A binder for this site on the citrate lyase acyl carrier protein from Spirochaetales has to cover nonpolar surface while satisfying the charges around it. Alanine and leucine side chains on the target's strands lie among glutamates, lysines and arginines, and the adjoining loops offer backbone groups for hydrogen bonding. Any polar group buried there gives up its water and needs a partner in return.

The target sequence is: MRITKTAAAGTLESSDVLITVEPASGGGLQIDIEGATAARFGKQIRAVVAETLAGFGVTDCAVRLQDKGALDCTIRARLSAALLRAGDETGSVAWEALK

The starting antibody Fv is: VH: QVQLVQSGAEVKKPGSSVKVSCKASGGTLNRYLVGWVRQAPGQGLEWVGSVIPFFDSPNYARKFQGRVTITADKSSNIAYMELTSLRFEDTAVYYCARDGDDGVPDNEVALNFFFGVWGQGTTVTVSS VL: QSALTQPPSASGSPGQSVTISCTGTYNDPLILNNVSWYQQHAGKVPKLMIFEVSKRPSGVPDRFSGSKSGNTASLTVSGLQAEDEADYYCSSFRATRQYTVFGGGTKLTVL

A model of the two together, with the target as the first chain:
């Protein structure tokens, strides 16, 4: 999957996350985590993000997370939604990679 | 359809502060990015900063860092921009603007990455 | 000074096409990811004409079109009309850095 446009995913629920993605062709992965949880859980959140991106075959994008205490499964779900909105649909591999 | 109505014109002395309000009707600000953009006489548009009221995490242009505070009152549907230590070059029309349109479900944050709705502007004159 | 550079002026005769450029700073290789264009008539508030580089909001005539190539975004106004005389601003929304920047503006004159 190649990221070709800017997109976001997130809800107004208290245990959710807002995830924004941008194209970054040739720039690799650029991951930025905002919020009070970044100081305590930043390494864990980065691991979940990197794992999810790898599952979609994304090698170049910028990602920003504004966390309000989301679980790892919620982060995976929102990032997956943002990637599907932002990416080219060159195949159905993305859904199988969400495991 | 959302409308943004801003507070009235202000005349301020150098070194003072101004607080401009932006009230939304016909829709909420809480789940949208609200931006502040100014325009000095005969000049172009300049971004001051923005906030998503639900997250209460504003971002400011580097030029204004330390002098600007952008807030929102989620219950009243009003956003605010306060600029301190006013200078003559701060004389401008200050616009509030909201990101996007209303096509996003009510429980989602709506980020469309453009300013689709603009307030009427607030003229701030800094004069001695 | 702005990360987006526009020519200060452009002109065309009625019925012709005019293209206004918006060149991004090389300091931010992502600066043209998400480009919008705004029209501002004298004494009026800005109006969105183009978003996501090339998309038109409802109510904007199809003679307004946007594109990008390399490090330059472009607004093309075809079938130029007198009411197109205005200032035009490009804008970038750097979504993952949560900042917005405007170009310096281009005054379009209809001859």

Every structure and binding outcome here comes from computation, and none has been measured. Numbering runs sequentially along each chain, without an antibody numbering scheme. Binder residues are marked heavy or light, and all others belong to the target. Each round makes one mutation in the working design, the best so far, and compares the two.

Round 1 tests heavy F54L, and the predicted interaction with the target suffers. Heavy Phe54, in CDR-H2, rests against target Leu12 and Lys68, whereas the leucine holds on to neither. Heavy Arg31 also leaves Leu12, and heavy Ser57 loses its hydrogen bond to Glu34. New contacts, including a salt bridge from heavy Glu108 to Arg78, apparently fail to compensate, and the starting Fv remains the working design.

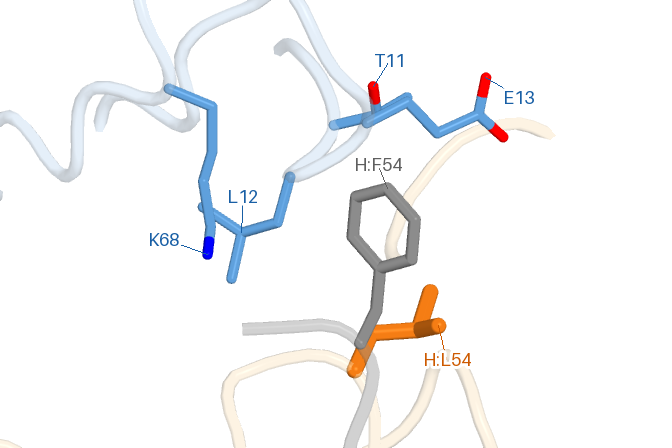
Heavy F54L is shown by target Leu12 and Lys68, with the old side chain gray, the new one orange and target residues blue, as in all the close-ups. The close-ups each come from a single predicted structure, whose polar contacts are dashed; only those that persist from model to model count as bonds in the text.

In round 2, heavy L111E brings a large loss in predicted affinity. Heavy Leu111, in CDR-H3, covers target Ala8 and Leu18, and with glutamate there the complex cannot be modelled reliably. A carboxylate is costly to strip of water, and these nonpolar side chains probably offer it nothing in exchange. The leucine stays.

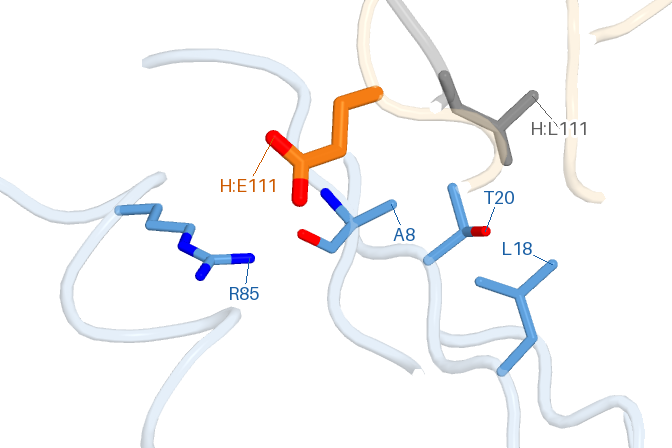
Heavy L111E is laid onto the earlier design's pose, beside target Ala8, Leu18, Thr20 and Arg85.

As for light A95R in round 3, the binder is predicted to bind far worse. Light Ala95, in CDR-L3, sits against target Glu22 and hydrogen bonds to it through its backbone. An arginine near a glutamate sounds attractive, but the variant finds no dependable binding mode. Such a close approach may leave room only for a small side chain, and alanine is kept.

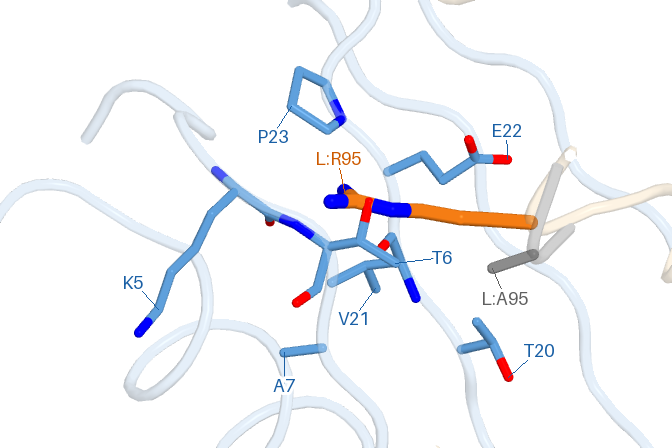
Light A95R is laid onto the earlier design's pose, near target Thr20, Val21, Glu22 and Pro23.

Round 4 makes heavy R31K, and the modelled interaction weakens. Heavy Arg31, in CDR-H1, leans on target Leu12, while lysine makes no lasting contact. Heavy Asn107 also loses its backbone hydrogen bond with Leu12, and heavy Phe55 leaves Gln66. The charge is unchanged, so arginine's reach and flat guanidinium group may be what matters. The mutation is dropped.

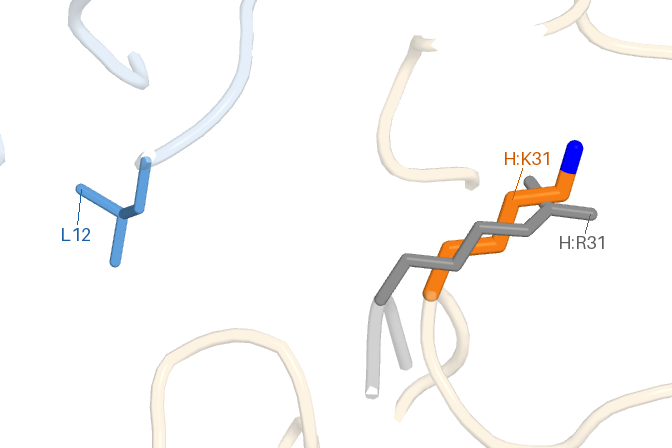
Heavy R31K is shown with target Leu12.

Heavy F54Q, in round 5, gives essentially no change in predicted affinity. Glutamine gives up the ring's contacts with target Leu12 and Lys68 and only grazes Glu13. Heavy Arg31 and Asn107 lose their hold on Leu12, but heavy Phe55 moves onto it, and heavy Glu108 gains a hydrogen bond to the Gly10 backbone. Since leucine fares worse, hydrophobicity alone does not seem to be what this position needs. A tie leaves the working design unchanged.

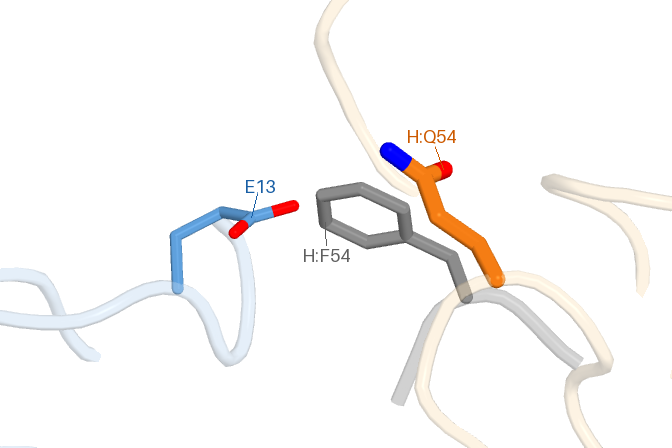
Heavy F54Q is shown by target Glu13, with the old binder laid onto the new pose.

With light Q98K in round 6, the binder is expected to bind much more weakly. Light Gln98, in CDR-L3, hydrogen bonds to target Arg64 and Gln66 and lies along the arginine. The lysine variant yields no trustworthy complex. An amide both donates and accepts hydrogen bonds, whereas lysine only donates and would probably be repelled by Arg64. Glutamine stays.

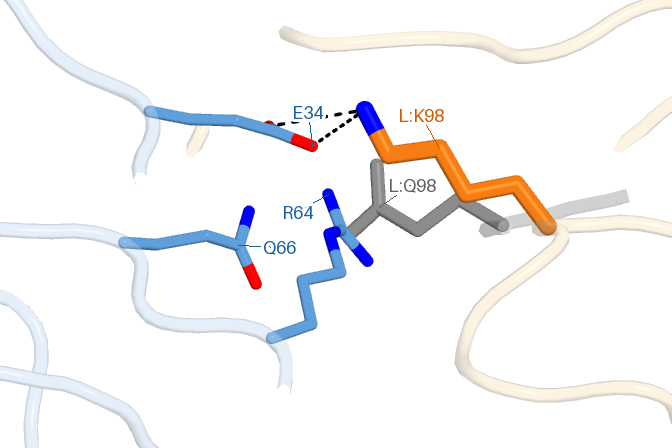
Light Q98K is shown with target Glu34, Arg64 and Gln66.

Round 7 tries light E52T, and the predicted interaction suffers badly. Light Glu52, in CDR-L2, only brushes target Lys5, yet the threonine variant cannot be placed on the target with confidence. So faint a contact hardly explains the result. One possibility is that the acid offsets the like charges of target Lys5 and nearby light Lys55. The glutamate is retained.

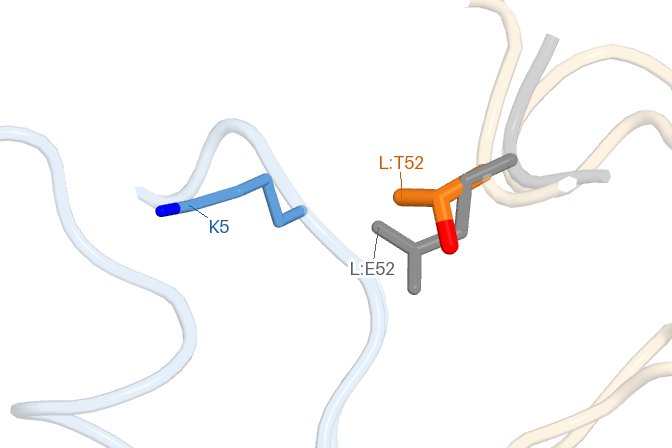
Light E52T is shown with target Lys5.

For light N33R in round 8, the calculation gives a steep loss in affinity. Light Asn33, in CDR-L1, hydrogen bonds to target Glu22 and to the backbone of Pro23, and nestles against that proline. With arginine, no reliable arrangement emerges. The long side chain probably cannot reproduce the short amide's geometry, however suitable its charge, so asparagine remains.

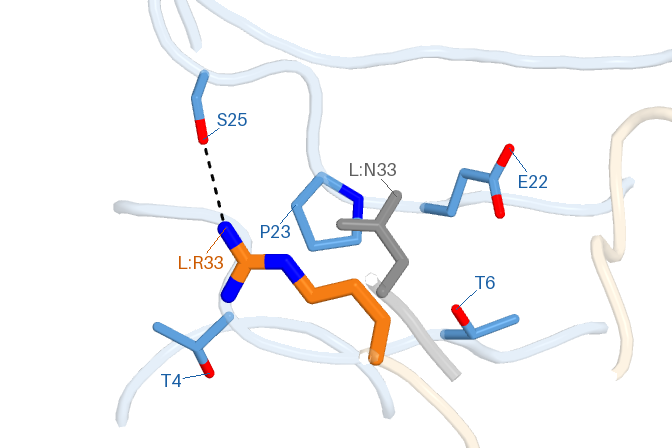
Light N33R is shown near target Thr6, Glu22 and Pro23.

As for light L30V in round 9, the binder ends up with weaker predicted binding. Light Leu30, in CDR-L1, touches target Ala24, while valine meets Pro23 instead. Light Pro29 gains a contact with Ser25, but light Asn33 loses its hydrogen bonds to Glu22 and Pro23. Branching next to the backbone may disturb the loop's polar contacts, and the mutation is set aside.

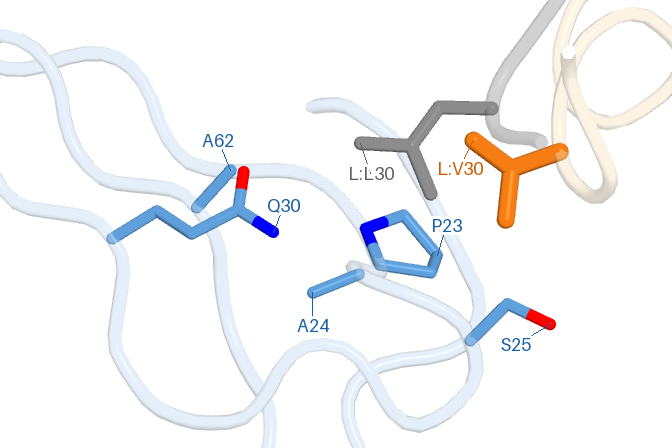
Light L30V is shown by target Pro23, Ala24 and Ser25.

Round 10 introduces light R94H, and the computed interaction deteriorates sharply. Light Arg94, in CDR-L3, forms a salt bridge with target Glu22, and the histidine variant has no dependable placement. Histidine is shorter and mostly uncharged at neutral pH, so it is unlikely to sustain that pairing. Arginine is kept.

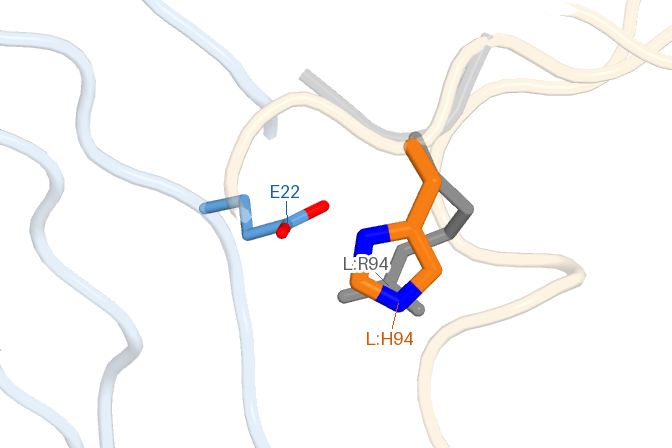
Light R94H is shown with target Glu22.

Heavy F55Y, in round 11, produces a gain in predicted affinity. Heavy Phe55, in CDR-H2, contacts target Leu18, Gln66 and Lys68, but tyrosine settles against Leu12 and Glu13, where its hydroxyl may suit the more polar loop. Heavy Arg31 and Phe54 release Leu12, and heavy Ser57 releases Glu34. Meanwhile heavy Glu108 gains a hydrogen bond to the Gly10 backbone, and the backbone of light Thr96 gains one to Arg64. The benefit may come from this wider rearrangement, and F55Y becomes the working design.

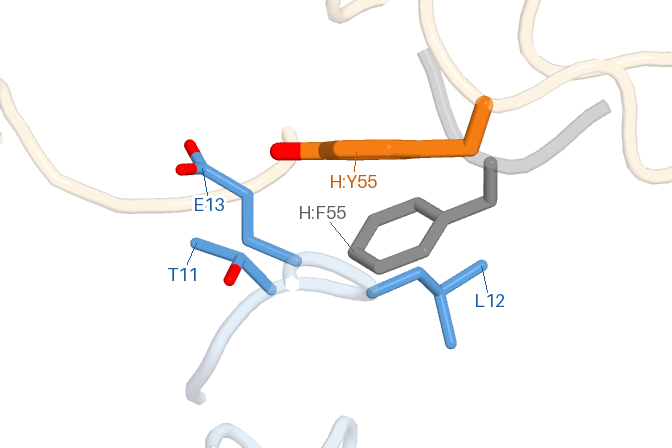
Heavy F55Y is shown by target Thr11, Leu12 and Glu13, with the old binder laid onto the new pose.

With heavy E108Y in round 12, the binder is predicted to bind less well. Heavy Glu108, in CDR-H3, now has both the hydrogen bond to target Gly10 and a salt bridge with Arg85. Tyrosine exchanges these for contact with Thr11, apparently a poor return for a well-paired charge. The glutamate stays.

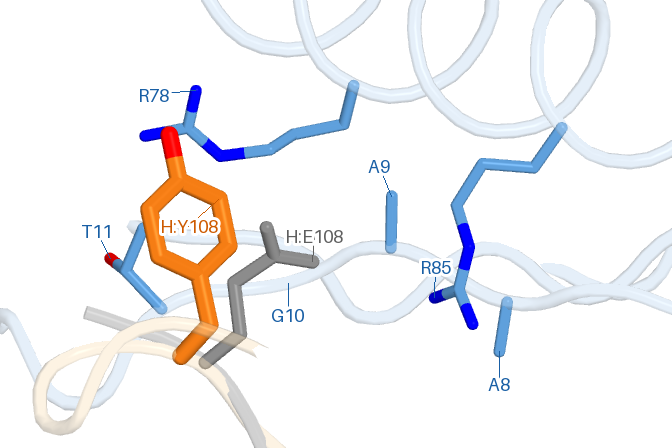
Heavy E108Y is shown near target Gly10, Thr11, Arg78 and Arg85.

Round 13 tests light N34T, and the predicted interaction suffers. Light Asn34, in CDR-L1, hardly reaches target Thr6, while threonine hydrogen bonds to it. Across the interface, however, heavy Tyr55 trades Leu12 and Glu13 for a bond to the Thr11 backbone, heavy Arg31 and Phe54 return to Leu12, and heavy Glu108 loses its Gly10 bond. The local gain seems to undo much of the previous rearrangement, and it is not adopted.

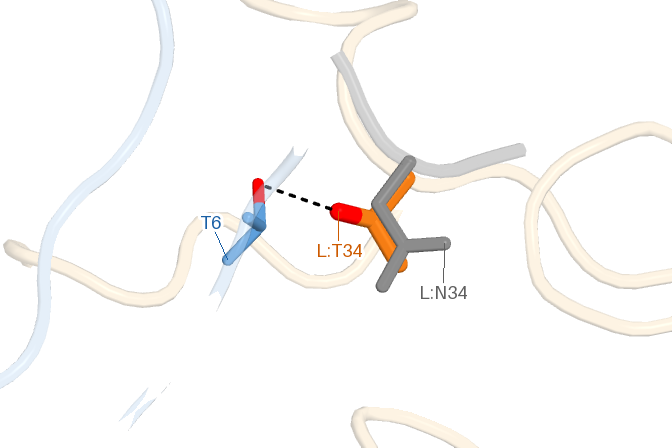
Light N34T is shown with target Thr6.

In round 14, light L30I shows a loss in computed affinity. Isoleucine extends the leucine's contact with target Ala24 to Glu22 and Pro23. Yet light Asn33 loses its hydrogen bond to Glu22, and light Gln98 loses its bond to Gln66. Like valine, isoleucine is beta-branched, and both appear to pull the asparagine away from its partner. Leucine is kept.

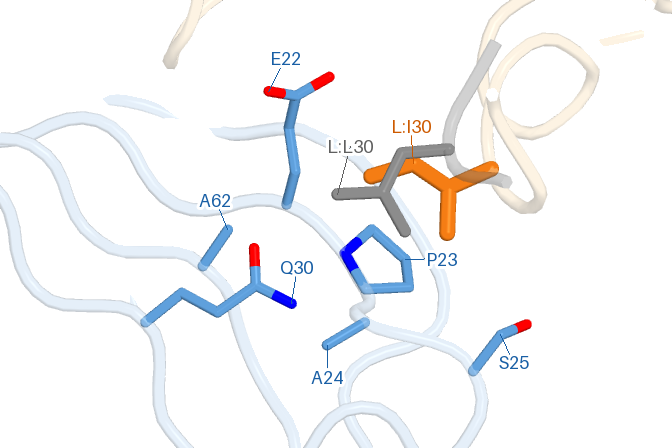
Light L30I is shown by target Glu22, Pro23 and Ala24.

As for light L30G in round 15, the binder is predicted to bind about as well as before. Glycine gives up target Ala24 and only skims Glu22 and Ser25. The light Pro29 backbone gains a hydrogen bond to Ser25, while light Ala95 loses its packing against Glu22 and light Gln98 its bond to Gln66. Light Asn33 keeps its bonds, which suggests that they matter more than bulk at light position 30. The working design is unchanged.

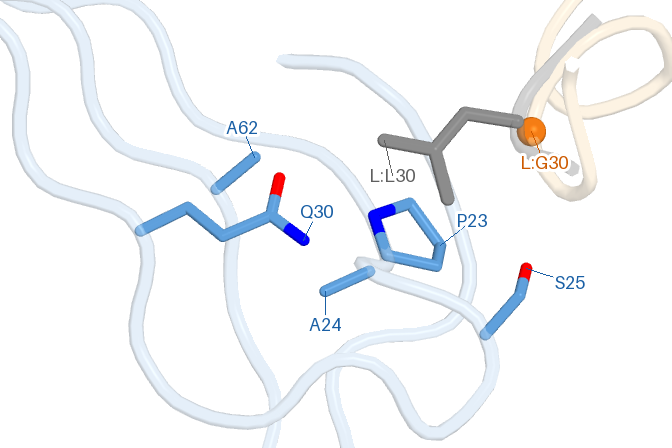
Light L30G is shown by target Pro23, Ala24 and Ser25.

Round 16 revisits heavy L111E, now alongside heavy Tyr55, and the modelled interaction suffers severely. The binder shifts, and the glutamate abandons target Ala8 and Leu18 for Ala7 and a salt bridge with Arg85. Heavy Glu108 and Val109 lose their hydrogen bonds to Gly10, and heavy Tyr55 leaves Glu13 and picks up Leu18. The charge finds a partner, but seemingly at the cost of the loop's alignment, so leucine again stays.

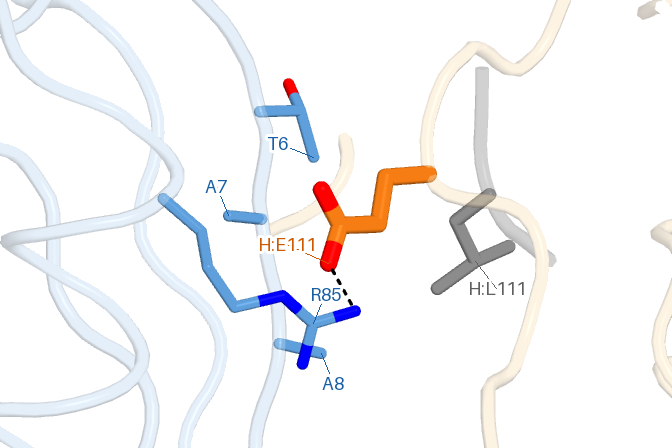
Heavy L111E is shown near target Ala7, Ala8 and Arg85, with the old binder laid onto the new pose.

Light T96W, in round 17, brings a large drop in predicted affinity. Light Thr96, in CDR-L3, fits against target Thr20 through Glu22 and Ala62 through Arg64. Tryptophan keeps the backbone hydrogen bonds and reaches Gln30, Ile31 and Asp32, but loses the side-chain bond to Glu22 and the packing against Thr20, Val21 and Arg64. Light Gln98 also loses its bond to Arg64, heavy Leu111 leaves Leu18, and heavy Tyr55 leaves Glu13. The ring is probably too large for this niche, and threonine is retained.

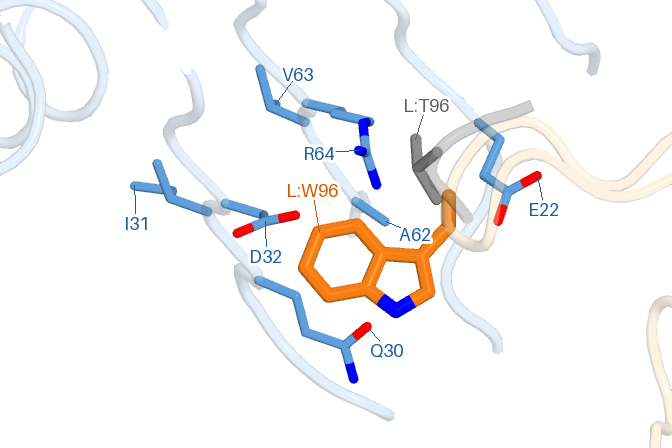
Light T96W is shown among target Glu22, Gln30, Asp32, Ala62 and Arg64.

With heavy F54N in round 18, the binder ends up with stronger predicted binding. In the working design, heavy Phe54 only grazes target Glu13, and asparagine has no persistent contact, so the contacts do not explain the gain. With heavy Tyr55 covering Leu12, a small polar neighbour may be easier to accommodate than an idle ring. That would fit glutamine faring better than leucine, although both were tested beside heavy Phe55. The mutation is carried forward.

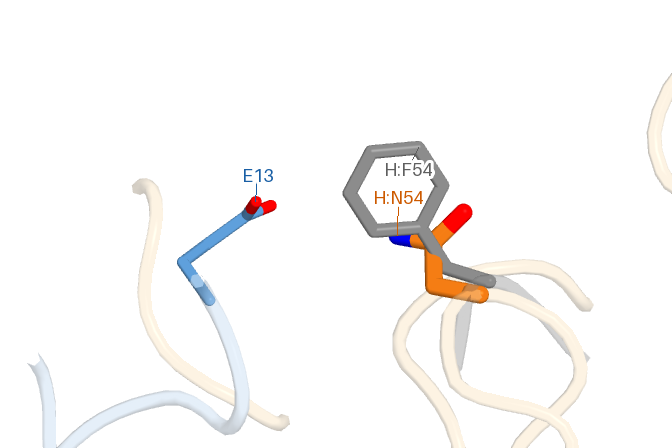
Heavy F54N is shown with target Glu13.

The best design overall is heavy F54N/F55Y, which is predicted to bind far better than the starting Fv. Its interface is modelled with confidence, and now includes a hydrogen bond from heavy Tyr55 to target Glu13 and a salt bridge from light Glu52 to Lys5.

Its sequence is: VH: QVQLVQSGAEVKKPGSSVKVSCKASGGTLNRYLVGWVRQAPGQGLEWVGSVIPNYDSPNYARKFQGRVTITADKSSNIAYMELTSLRFEDTAVYYCARDGDDGVPDNEVALNFFFGVWGQGTTVTVSS VL: QSALTQPPSASGSPGQSVTISCTGTYNDPLILNNVSWYQQHAGKVPKLMIFEVSKRPSGVPDRFSGSKSGNTASLTVSGLQAEDEADYYCSSFRATRQYTVFGGGTKLTVL

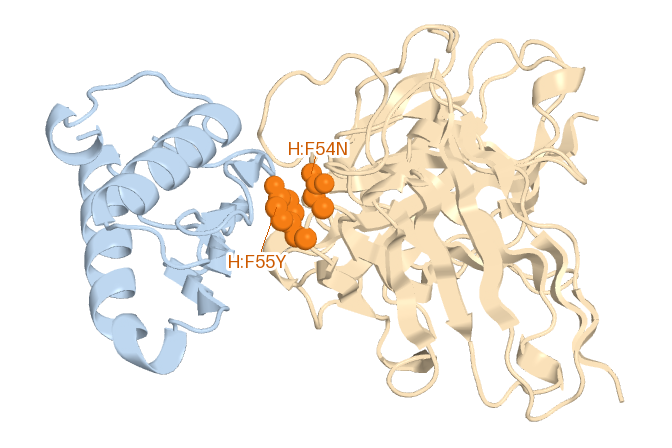
The whole final complex has the target in pale blue, the binder in pale orange and the side chains that differ from the start as orange spheres.

On the heavy chain, the predictions favor a nonpolar Leu111 over target Ala8 and Leu18, an acidic Glu108 paired with Arg85 and the Gly10 backbone, and Tyr55 against Leu12 and Glu13, with a small polar residue at heavy 54 beside it. Heavy Val109 and Phe113 add contacts along the same stretch of the target, though neither is varied here.

On the light chain, the predictions favor a precise fit around target Glu22: a positive Arg94, a small Ala95, and the compact hydrogen-bonding side chains of Asn33 and Thr96. They also favor the neutral amide of light Gln98 facing Arg64 and Gln66, and the acid of light Glu52 near Lys5. They disfavor charge on the nonpolar patch, bulk at light 33, 95 or 96, lysine at light 98 or heavy 31, and beta-branching at light 30. A new contact is unlikely to help if it displaces the hydrogen bonds already holding the loops against the target.